Q: This site on a phosphatase from Thomasclavelia mixes greasy side chains with amides and charged groups. A binder has to cover the former while compensating the latter for any water it displaces. How do mutations shift that balance?

The target sequence is MKTIYLFLDVDGVLNNQKIIQETKKMQVIDEQNLINLNKLIKIIKKEDNCSIILNSSWQLVNENIDILKSYLNKYDLRIDDYLKIDNQKNKGELIIEYCNKHQISSLDILVIDDGMIREIKDRLIKCDFNHGFTEVELQKAIKLLKM

The starting minibinder is MSSDDDDDEAAAVAFAQDVFKKYYNGESIDVDDDIIDRLKEIADHESDPTLKFLMSFQLEKLEKEEDEDEKDKIVFQIAALIGFH

Predicted structure:
Amino acid sequence: MKTIYLFLDVDGVLNNQKIIQETKKMQVIDEQNLINLNKLIKIIKKEDNCSIILNSSWQLVNENIDILKSYLNKYDLRIDDYLKIDNQKNKGELIIEYCNKHQISSLDILVIDDGMIREIKDRLIKCDFNHGFTEVELQKAIKLLKM
Amino acid sequence: MSSDDDDDEAAAVAFAQDVFKKYYNGESIDVDDDIIDRLKEIADHESDPTLKFLMSFQLEKLEKEEDEDEKDKIVFQIAALIGFH
Repeated sequence: MKTIYLFLDVDGVLNNQKIIQETKKMQVIDEQNLINLNKLIKIIKKEDNCSIILNSSWQLVNENIDILKSYLNKYDLRIDDYLKIDNQKNKGELIIEYCNKHQISSLDILVIDDGMIREIKDRLIKCDFNHGFTEVELQKAIKLLKM
Repeated sequence: MSSDDDDDEAAAVAFAQDVFKKYYNGESIDVDDDIIDRLKEIADHESDPTLKFLMSFQLEKLEKEEDEDEKDKIVFQIAALIGFH
């Protein structure tokens, strides 16, 4: 039984432009995005372990993390680790550094983000900022896991 | 977008680093018009449309906010966007 490492953004993944504009809040979670994430994690956990590694600006502000944890707790989900902050490095470099440090194969990662991360594009599920992690992205993630 | 985007990005990251030193030390920022103008310039030069949207959203809130502690919180949120992306 291997561990799948899921590198998770928040903005444009667990929230989106539509809900931010509708609620007038940036610190907001779209529960449908989160339901779809929970479905993915349940699918992973049928055969493998899943480790959630937060890769988001939300991790820099305590109030943001508290909101995120409150929502994740509804689904018994926990953040297992946080990418180390380094203002001299982009997201791709941070992910590669984490994998090298922990001896994680690139085949054992999944990255969910609304931005393009060229260094790991083969493992990236790129969300549309307007809608976040929808059923479309969920199906792409399931297909990527079977490869 | 400017052909010198790398210099602008480094300056924005340096600004965010200075803000985070205050955040982690529990120090106030004392947000003034110079800070707001600097943040507007950073957002105007941001090429990533998602980051530009998020920063602009927070800047609109910042301009309307009157409470100094709440201003600090908004600036910390913007610095988080700049420094992690």

A: Binder helices 1, 3 and 4 and the terminal loop face the site. All structures and effects on binding here come from computed models of the complex, not from measurement. Each variant is compared with the template, the best design so far, and mutations are always in the binder.

Q: What happens with Phe53 to Gln, Gln58 to Val and Gly83 to Leu?

A: Phe53 lies against target Gln17, Ile20, Gln21 and Phe129, Gln58 meets target Met26, and Gly83 grazes target Asn87. Predicted affinity is far lower, and the binder has no reliable placement. Losing the aromatic face may matter, though the mutations cannot be separated.

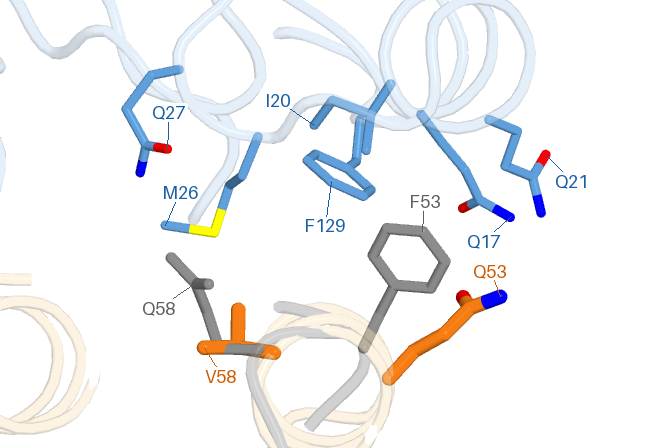
Phe53 to Gln and Gln58 to Val, overlaid on the template pose near target Ile20, Met26 and Phe129, with old side chains gray, new ones orange and target residues blue. The close-ups each come from a single predicted structure, whose polar contacts are dashed; some don't hold up in repeat predictions, and the text doesn't count them.

Q: And Thr50 to Ile with Gln77 to His?

A: Thr50 hydrogen-bonds to target Asp114 and touches Phe129; Gln77 bonds to target Gln27 and Asn64 and touches Val61. The pair is predicted to weaken binding greatly. Ile50 keeps only target Phe129, and His77 only Asn64. Bulkier groups may fit these partly polar spots poorly.

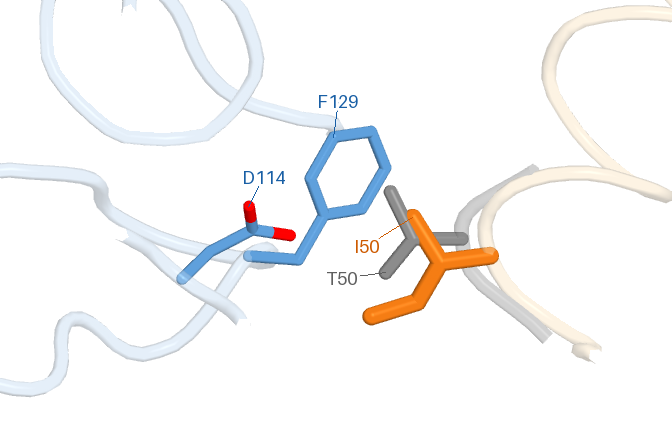
Thr50 to Ile beside target Asp114 and Phe129.

Q: What about Gln17 to Glu, Leu54 to Tyr and Phe57 to Tyr?

A: Binder Gln17 touches target Asn87. Leu54 sits against target Asp11, Met26 and Phe129, and Phe57 against target Ile20, Lys24, Lys25 and Met26. This variant is far less likely to bind, by the model, and no trustworthy complex emerges. Burying new hydroxyls could be costly.

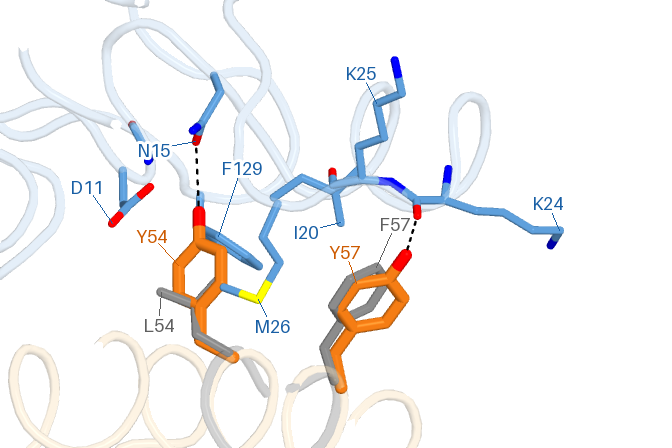
Leu54 to Tyr and Phe57 to Tyr near target Ile20, Met26 and Phe129.

Q: Suppose Phe20 to Pro, Phe57 to Tyr and Phe84 to Leu come together?

A: Phe20 rests on target Leu60, and Phe57 on the Ile20 patch. Phe84 nestles among target Asn55, Ser56, Ser57, Gln59, Leu60, Ile85 and Lys91. Predicted affinity drops sharply, leaving the arrangement uncertain. Proline lacks a backbone NH and may disrupt helix 1.

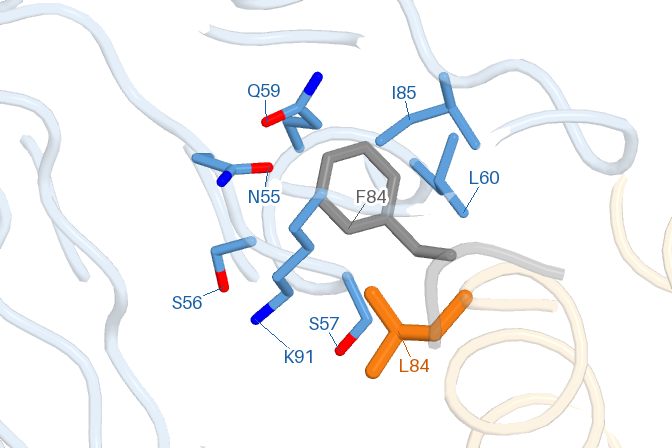
Phe84 to Leu among target Asn55, Leu60 and Ile85.

Q: How do Val13 to Glu and Leu54 to Ile fare?

A: Val13 contacts target Asn87, and Leu54 target Asp11, Met26 and Phe129. Predicted affinity is lower. Glu13 hardly reaches Asn87. Ile54 keeps its partners, but binder Phe53 loses target Ile20 and binder Leu81 loses target Met26. Branching nearer the backbone may disturb neighboring packing.

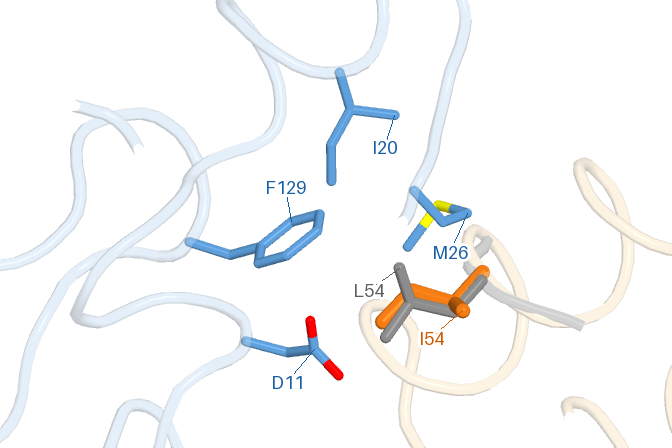
Leu54 to Ile near target Asp11, Met26 and Phe129.

Q: What of Gln17 to Met with Phe57 to Ser?

A: Binder Gln17 meets target Asn87, while Phe57 spans target Ile20, Lys24, Lys25 and Met26. Binding is predicted to weaken severely, with no dependable pose. Serine is probably too small and polar to cover that surface.

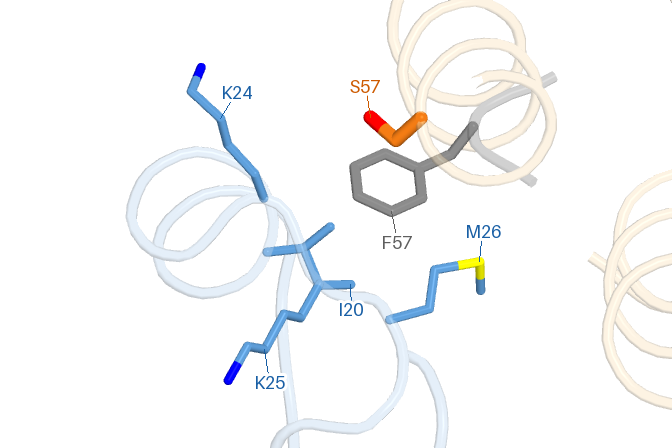
Phe57 to Ser facing target Ile20, Lys24, Lys25 and Met26.

Q: And Leu54 to Val, Gln77 to Glu and Phe84 to Val?

A: Leu54 adjoins target Met26, Gln77 bonds to target Gln27 and Asn64, and Phe84 fills the pocket by target Ile85. By the model, binding is much less likely, and the geometry is unresolved. The valines offer less surface and glutamate lacks the amide's hydrogen-bond donor; either could contribute.

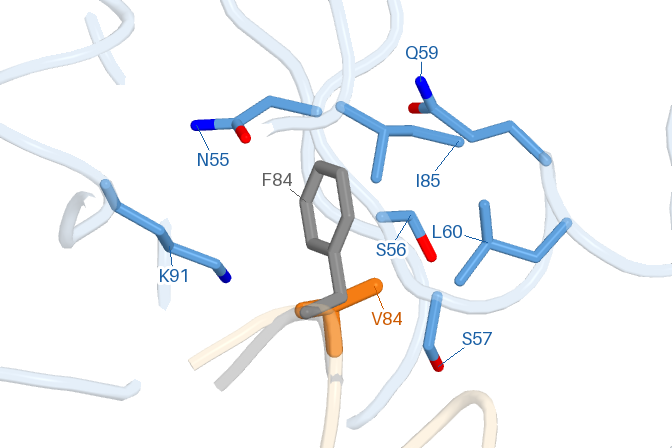
Phe84 to Val, overlaid on the template pose near target Leu60 and Ile85.

Q: What do Thr50 to Leu, Leu54 to Met and Phe84 to Leu do?

A: Thr50 bonds to target Asp114, Leu54 reaches target Phe129, and Phe84 occupies its pocket. Predicted affinity is much lower. Leu50 trades Asp114 for contact with target Asp11, Met54 loses Phe129, and Leu84 retains only target Ser56, Ser57 and Ile85. Binder Phe76 settles onto target Val61, but bonds to target Asn62 and Asn64 vanish. An underfilled pocket is one plausible cause.

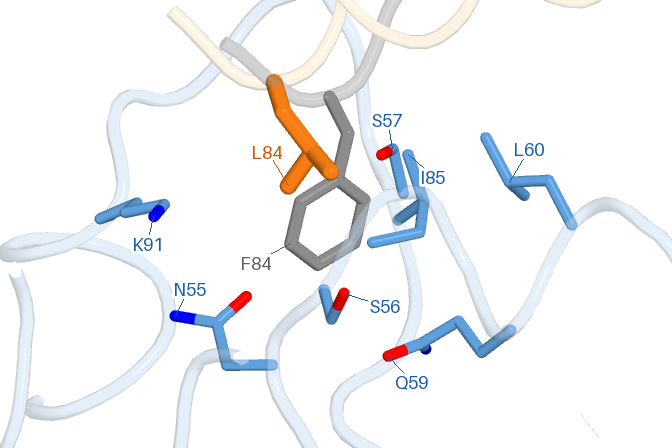
Phe84 to Leu beside target Ser56, Ser57 and Ile85.

Q: How about Phe57 to Val, Gln77 to Met and Phe84 to Leu?

A: The rings cover the target's Ile20 patch and Ile85 pocket, and Gln77 bonds to target Gln27 and Asn64. These mutations are predicted to weaken binding drastically, and no clear docking results. Removing aromatic surface and an amide together probably sacrifices both packing and polar pairing.

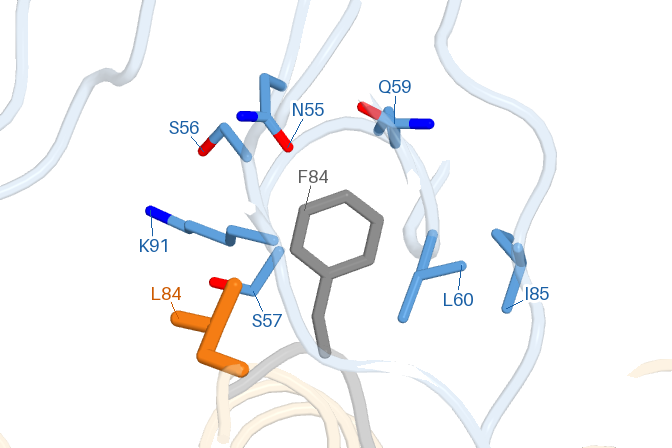
Phe84 to Leu, overlaid on the template pose near target Asn55, Ile85 and Lys91.

Q: And Tyr23 to Trp, Leu54 to Phe and Phe57 to Tyr?

A: Tyr23 hydrogen-bonds to the backbone of target Asn62; Leu54 and Phe57 share target Met26. The variant is far less likely to bind, by the model, which cannot place it reliably. Tryptophan lacks tyrosine's hydroxyl, and the larger helix 3 residues may crowd each other.

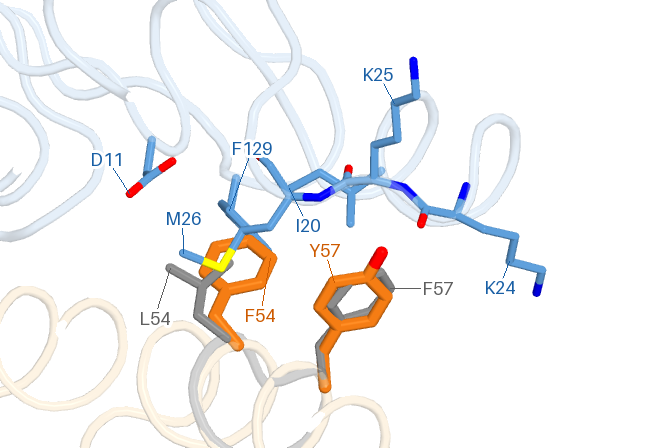
Phe57 to Tyr and Leu54 to Phe, overlaid on the template pose around target Met26.

Q: What follows from Gln77 to Ile and Phe84 to Thr?

A: Gln77 engages target Gln27, Val61 and Asn64, and Phe84 sits in its pocket. Predicted affinity falls steeply. Ile77 keeps just target Val61, Thr84 just target Ile85, and binder Tyr23 loses its backbone bond. Isoleucine's side chain cannot hydrogen-bond, and threonine likely leaves the pocket mostly empty.

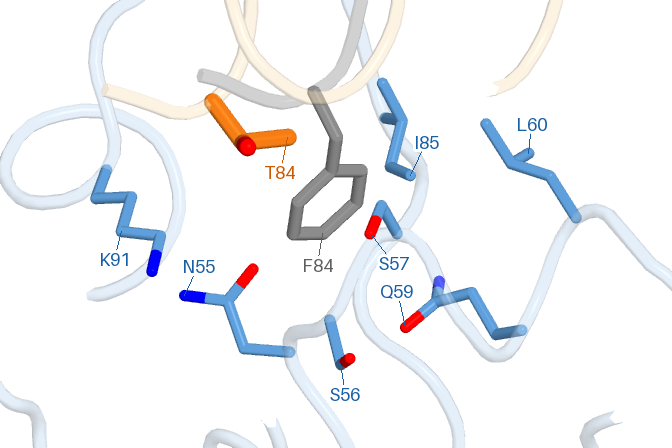
Phe84 to Thr among target Ser57, Leu60 and Ile85.

Q: What about Phe20 to Met, Phe53 to Met and Lys73 to Met?

A: Phe20 touches target Leu60, Phe53 lies by target Ile20 and Phe129, and Lys73 has no consistent partner. Binding is predicted to be far weaker, without a credible pose. Flexible methionines may be poor substitutes for flat, rigid rings.

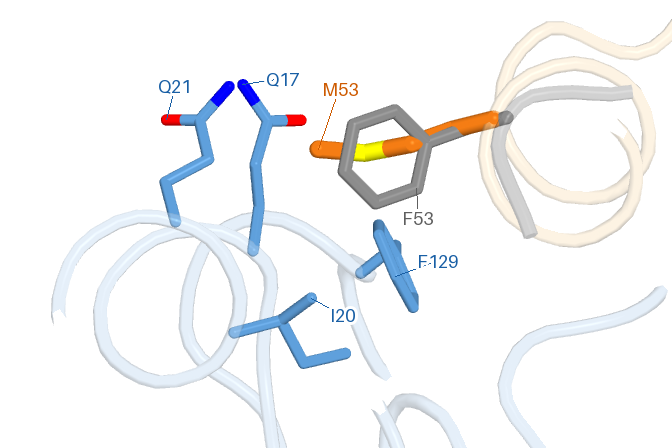
Phe53 to Met beside target Gln17, Ile20, Gln21 and Phe129.

Q: And Phe20 to Tyr, Phe57 to Gln and Lys73 to Ile?

A: Phe20 meets target Leu60 and Phe57 the Ile20 patch, while Lys73 makes no lasting contact. Predicted affinity is far lower. The complex is too uncertain to read, but glutamine plausibly suits that greasy patch poorly.

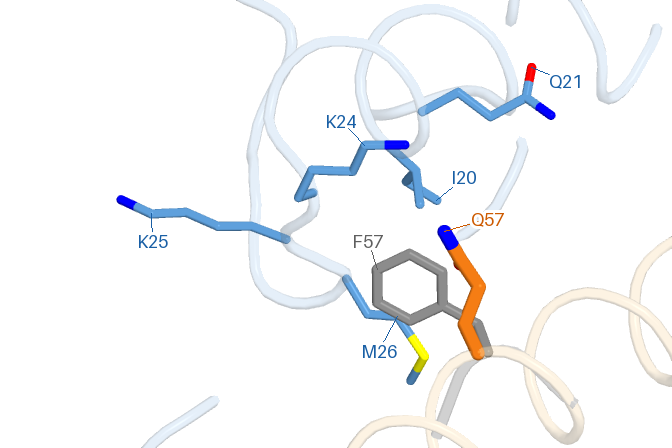
Phe57 to Gln, overlaid on the template pose near target Ile20, Lys24 and Met26.

Q: How do Phe76 to Tyr, Ala80 to Leu and Phe84 to Tyr compare?

A: Phe76 brushes target Val61, Ala80 touches target Leu60, and Phe84 holds the pocket. The model makes binding much less likely. Tyr76 contacts Val61, Leu80 adds target Ser57, and Tyr84 bonds to target Asn55 but loses Gln59 and Leu60. Binder Phe20, Tyr23 and Thr50 lose target Leu60, Asn62 and Asp114, respectively. Added bulk may shift the whole binder, outweighing local gains.

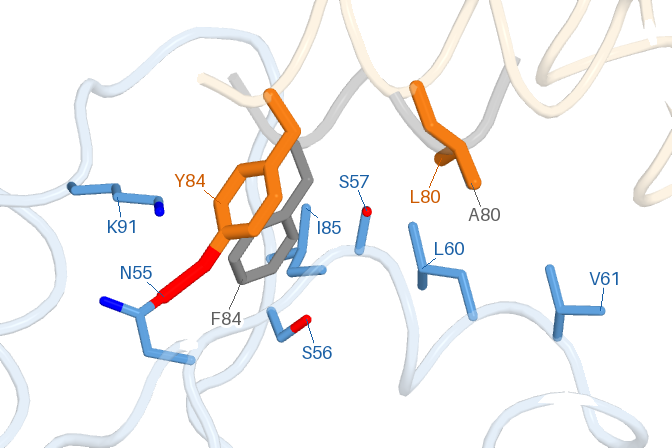
Phe84 to Tyr and Ala80 to Leu near target Asn55, Ser57 and Leu60.

Q: What happens with Phe76 to Ile and Gln77 to Asn?

A: Phe76 skims target Val61, while Gln77 touches it and bonds to target Gln27 and Asn64. Predicted affinity is higher, so this variant becomes the template. Ile76 rests on Val61, and Asn77 keeps only the Asn64 bond. Binder Tyr23 gains Val61, and binder Tyr24 bonds to the backbone of target Leu60. The smaller side chains may let helix 1 settle closer, though neither earns the credit alone.

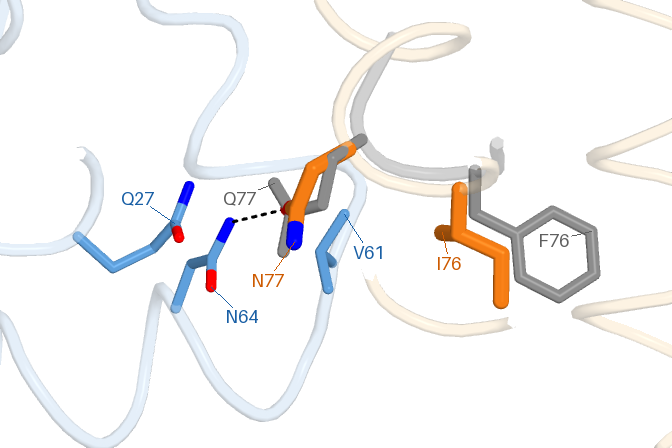
Gln77 to Asn and Phe76 to Ile near target Gln27, Val61 and Asn64.

Q: And Phe57 to His with Ala80 to Lys?

A: Here Phe57 contacts target Ile20, Lys24 and Lys25, and Ala80 target Leu60. The pair is predicted to weaken binding greatly, and no settled pose appears. A long, charged lysine probably fits badly against leucine, and histidine makes the ring more polar.

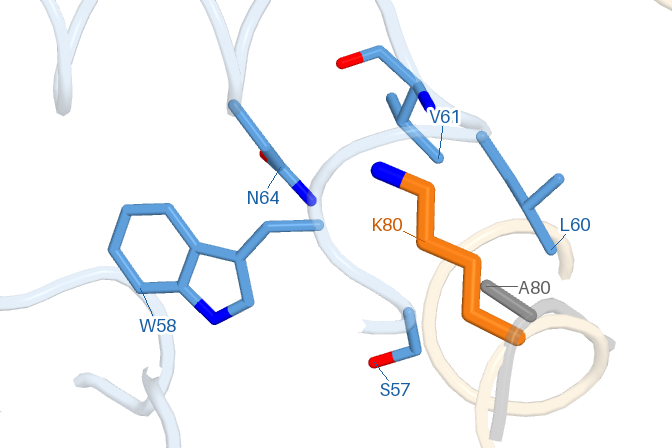
Ala80 to Lys, overlaid on the template pose near target Ser57, Leu60 and Val61.

Q: What of Thr50 to Leu, Leu54 to Ile and Lys73 to Gln?

A: Thr50 now touches only target Phe129, Leu54 meets target Asp11, Met26 and Phe129, and Lys73 forms a salt bridge with target Glu63. Predicted affinity is much lower. Leu50 adds target Asp11 and Gln17, Ile54 contacts just target Ile20 and Met26, and Gln73 merely grazes target Val61 and Glu63. The lost charge pair and rearranged packing may both count.

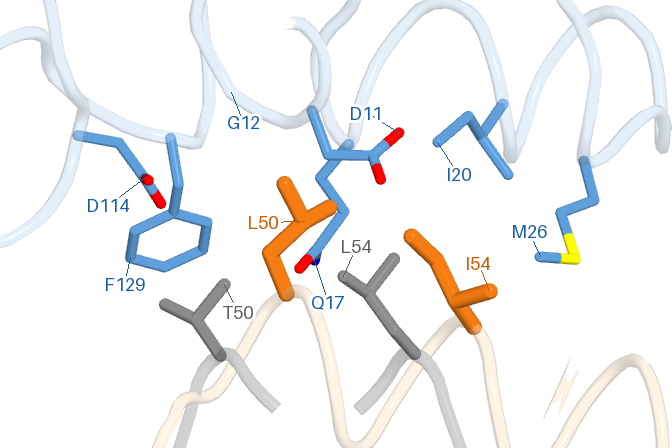
Leu54 to Ile and Thr50 to Leu near target Asp11, Met26 and Phe129.

Q: How about His45 to Asp, Phe53 to Trp and Gly83 to Val?

A: His45 has no regular partner, Phe53 covers target Gln17, Ile20, Gln21 and Phe129, and Gly83 scarcely reaches target Ile85 and Asn87. The mutations are predicted to strengthen binding, and all enter the template. Trp53 keeps the same partners, while Val83 touches target Leu60 and bonds through its backbone to Asn87. Binder Gln17 also bonds to Asn87, and binder Phe20 gains target Val61. A broader ring and a filled gap may improve packing. Contacts suggest no role for Asp45.

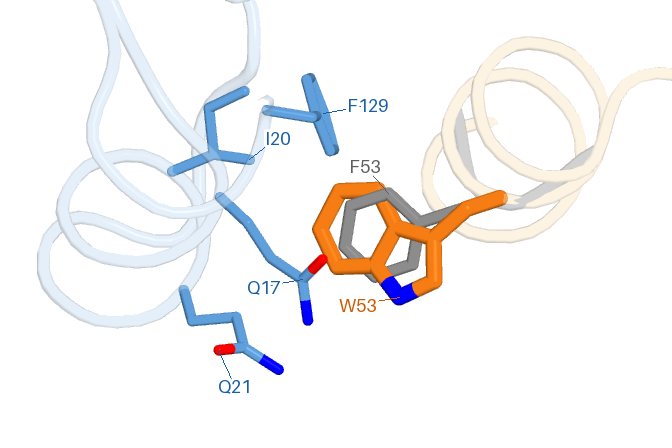
Phe53 to Trp against target Gln17, Ile20, Gln21 and Phe129.

Q: And Leu54 to Ala with Phe57 to Leu?

A: Leu54 lies on target Met26 and Phe129, and Phe57 on target Ile20, Lys24 and Met26. This variant is far less likely to bind, by the model, and its placement is uncertain. Shrinking both probably leaves Met26 poorly covered.

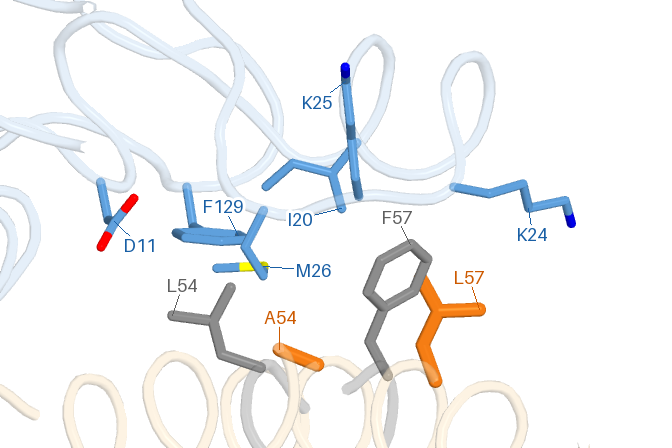
Phe57 to Leu and Leu54 to Ala near target Ile20, Met26 and Phe129.

Q: Which design comes out best?

A: The one carrying Phe76 to Ile, Gln77 to Asn, His45 to Asp, Phe53 to Trp and Gly83 to Val. Its predicted affinity is far higher than the starting design's, and its interface is modelled with confidence.

Its sequence is MSSDDDDDEAAAVAFAQDVFKKYYNGESIDVDDDIIDRLKEIADDESDPTLKWLMSFQLEKLEKEEDEDEKDKIVINIAALIVFH

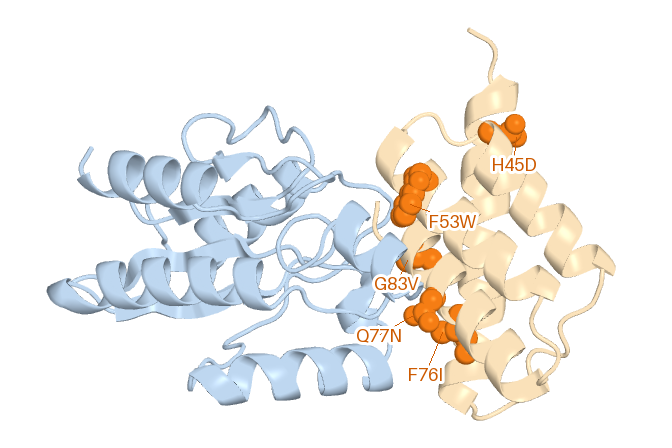
The final complex, with the target pale blue, the binder pale orange and side chains that differ from the start as orange spheres.

Q: So what does this target want from a binder?

A: The predictions favor a hydrophobic helix 3 face, with Trp53, Leu54 and Phe57 over target Ile20, Met26 and Phe129, and binder Phe84 in the pocket by target Ile85. Around target Leu60 and Val61, they favor binder Phe20 and the compact, nonpolar Ile76, Ala80 and Val83. Hydrogen bonds come from binder Tyr23 and Tyr24 to the target backbone, and from the binder amides Gln17 and Asn77 to target Asn87 and Asn64.

They disfavor smaller or more polar replacements at binder positions 57 and 84, reshaping Leu54, larger greasy residues at 50, bulk at 80 and losing the amide at 77. Every variant combines mutations, so these preferences for single positions remain inferences.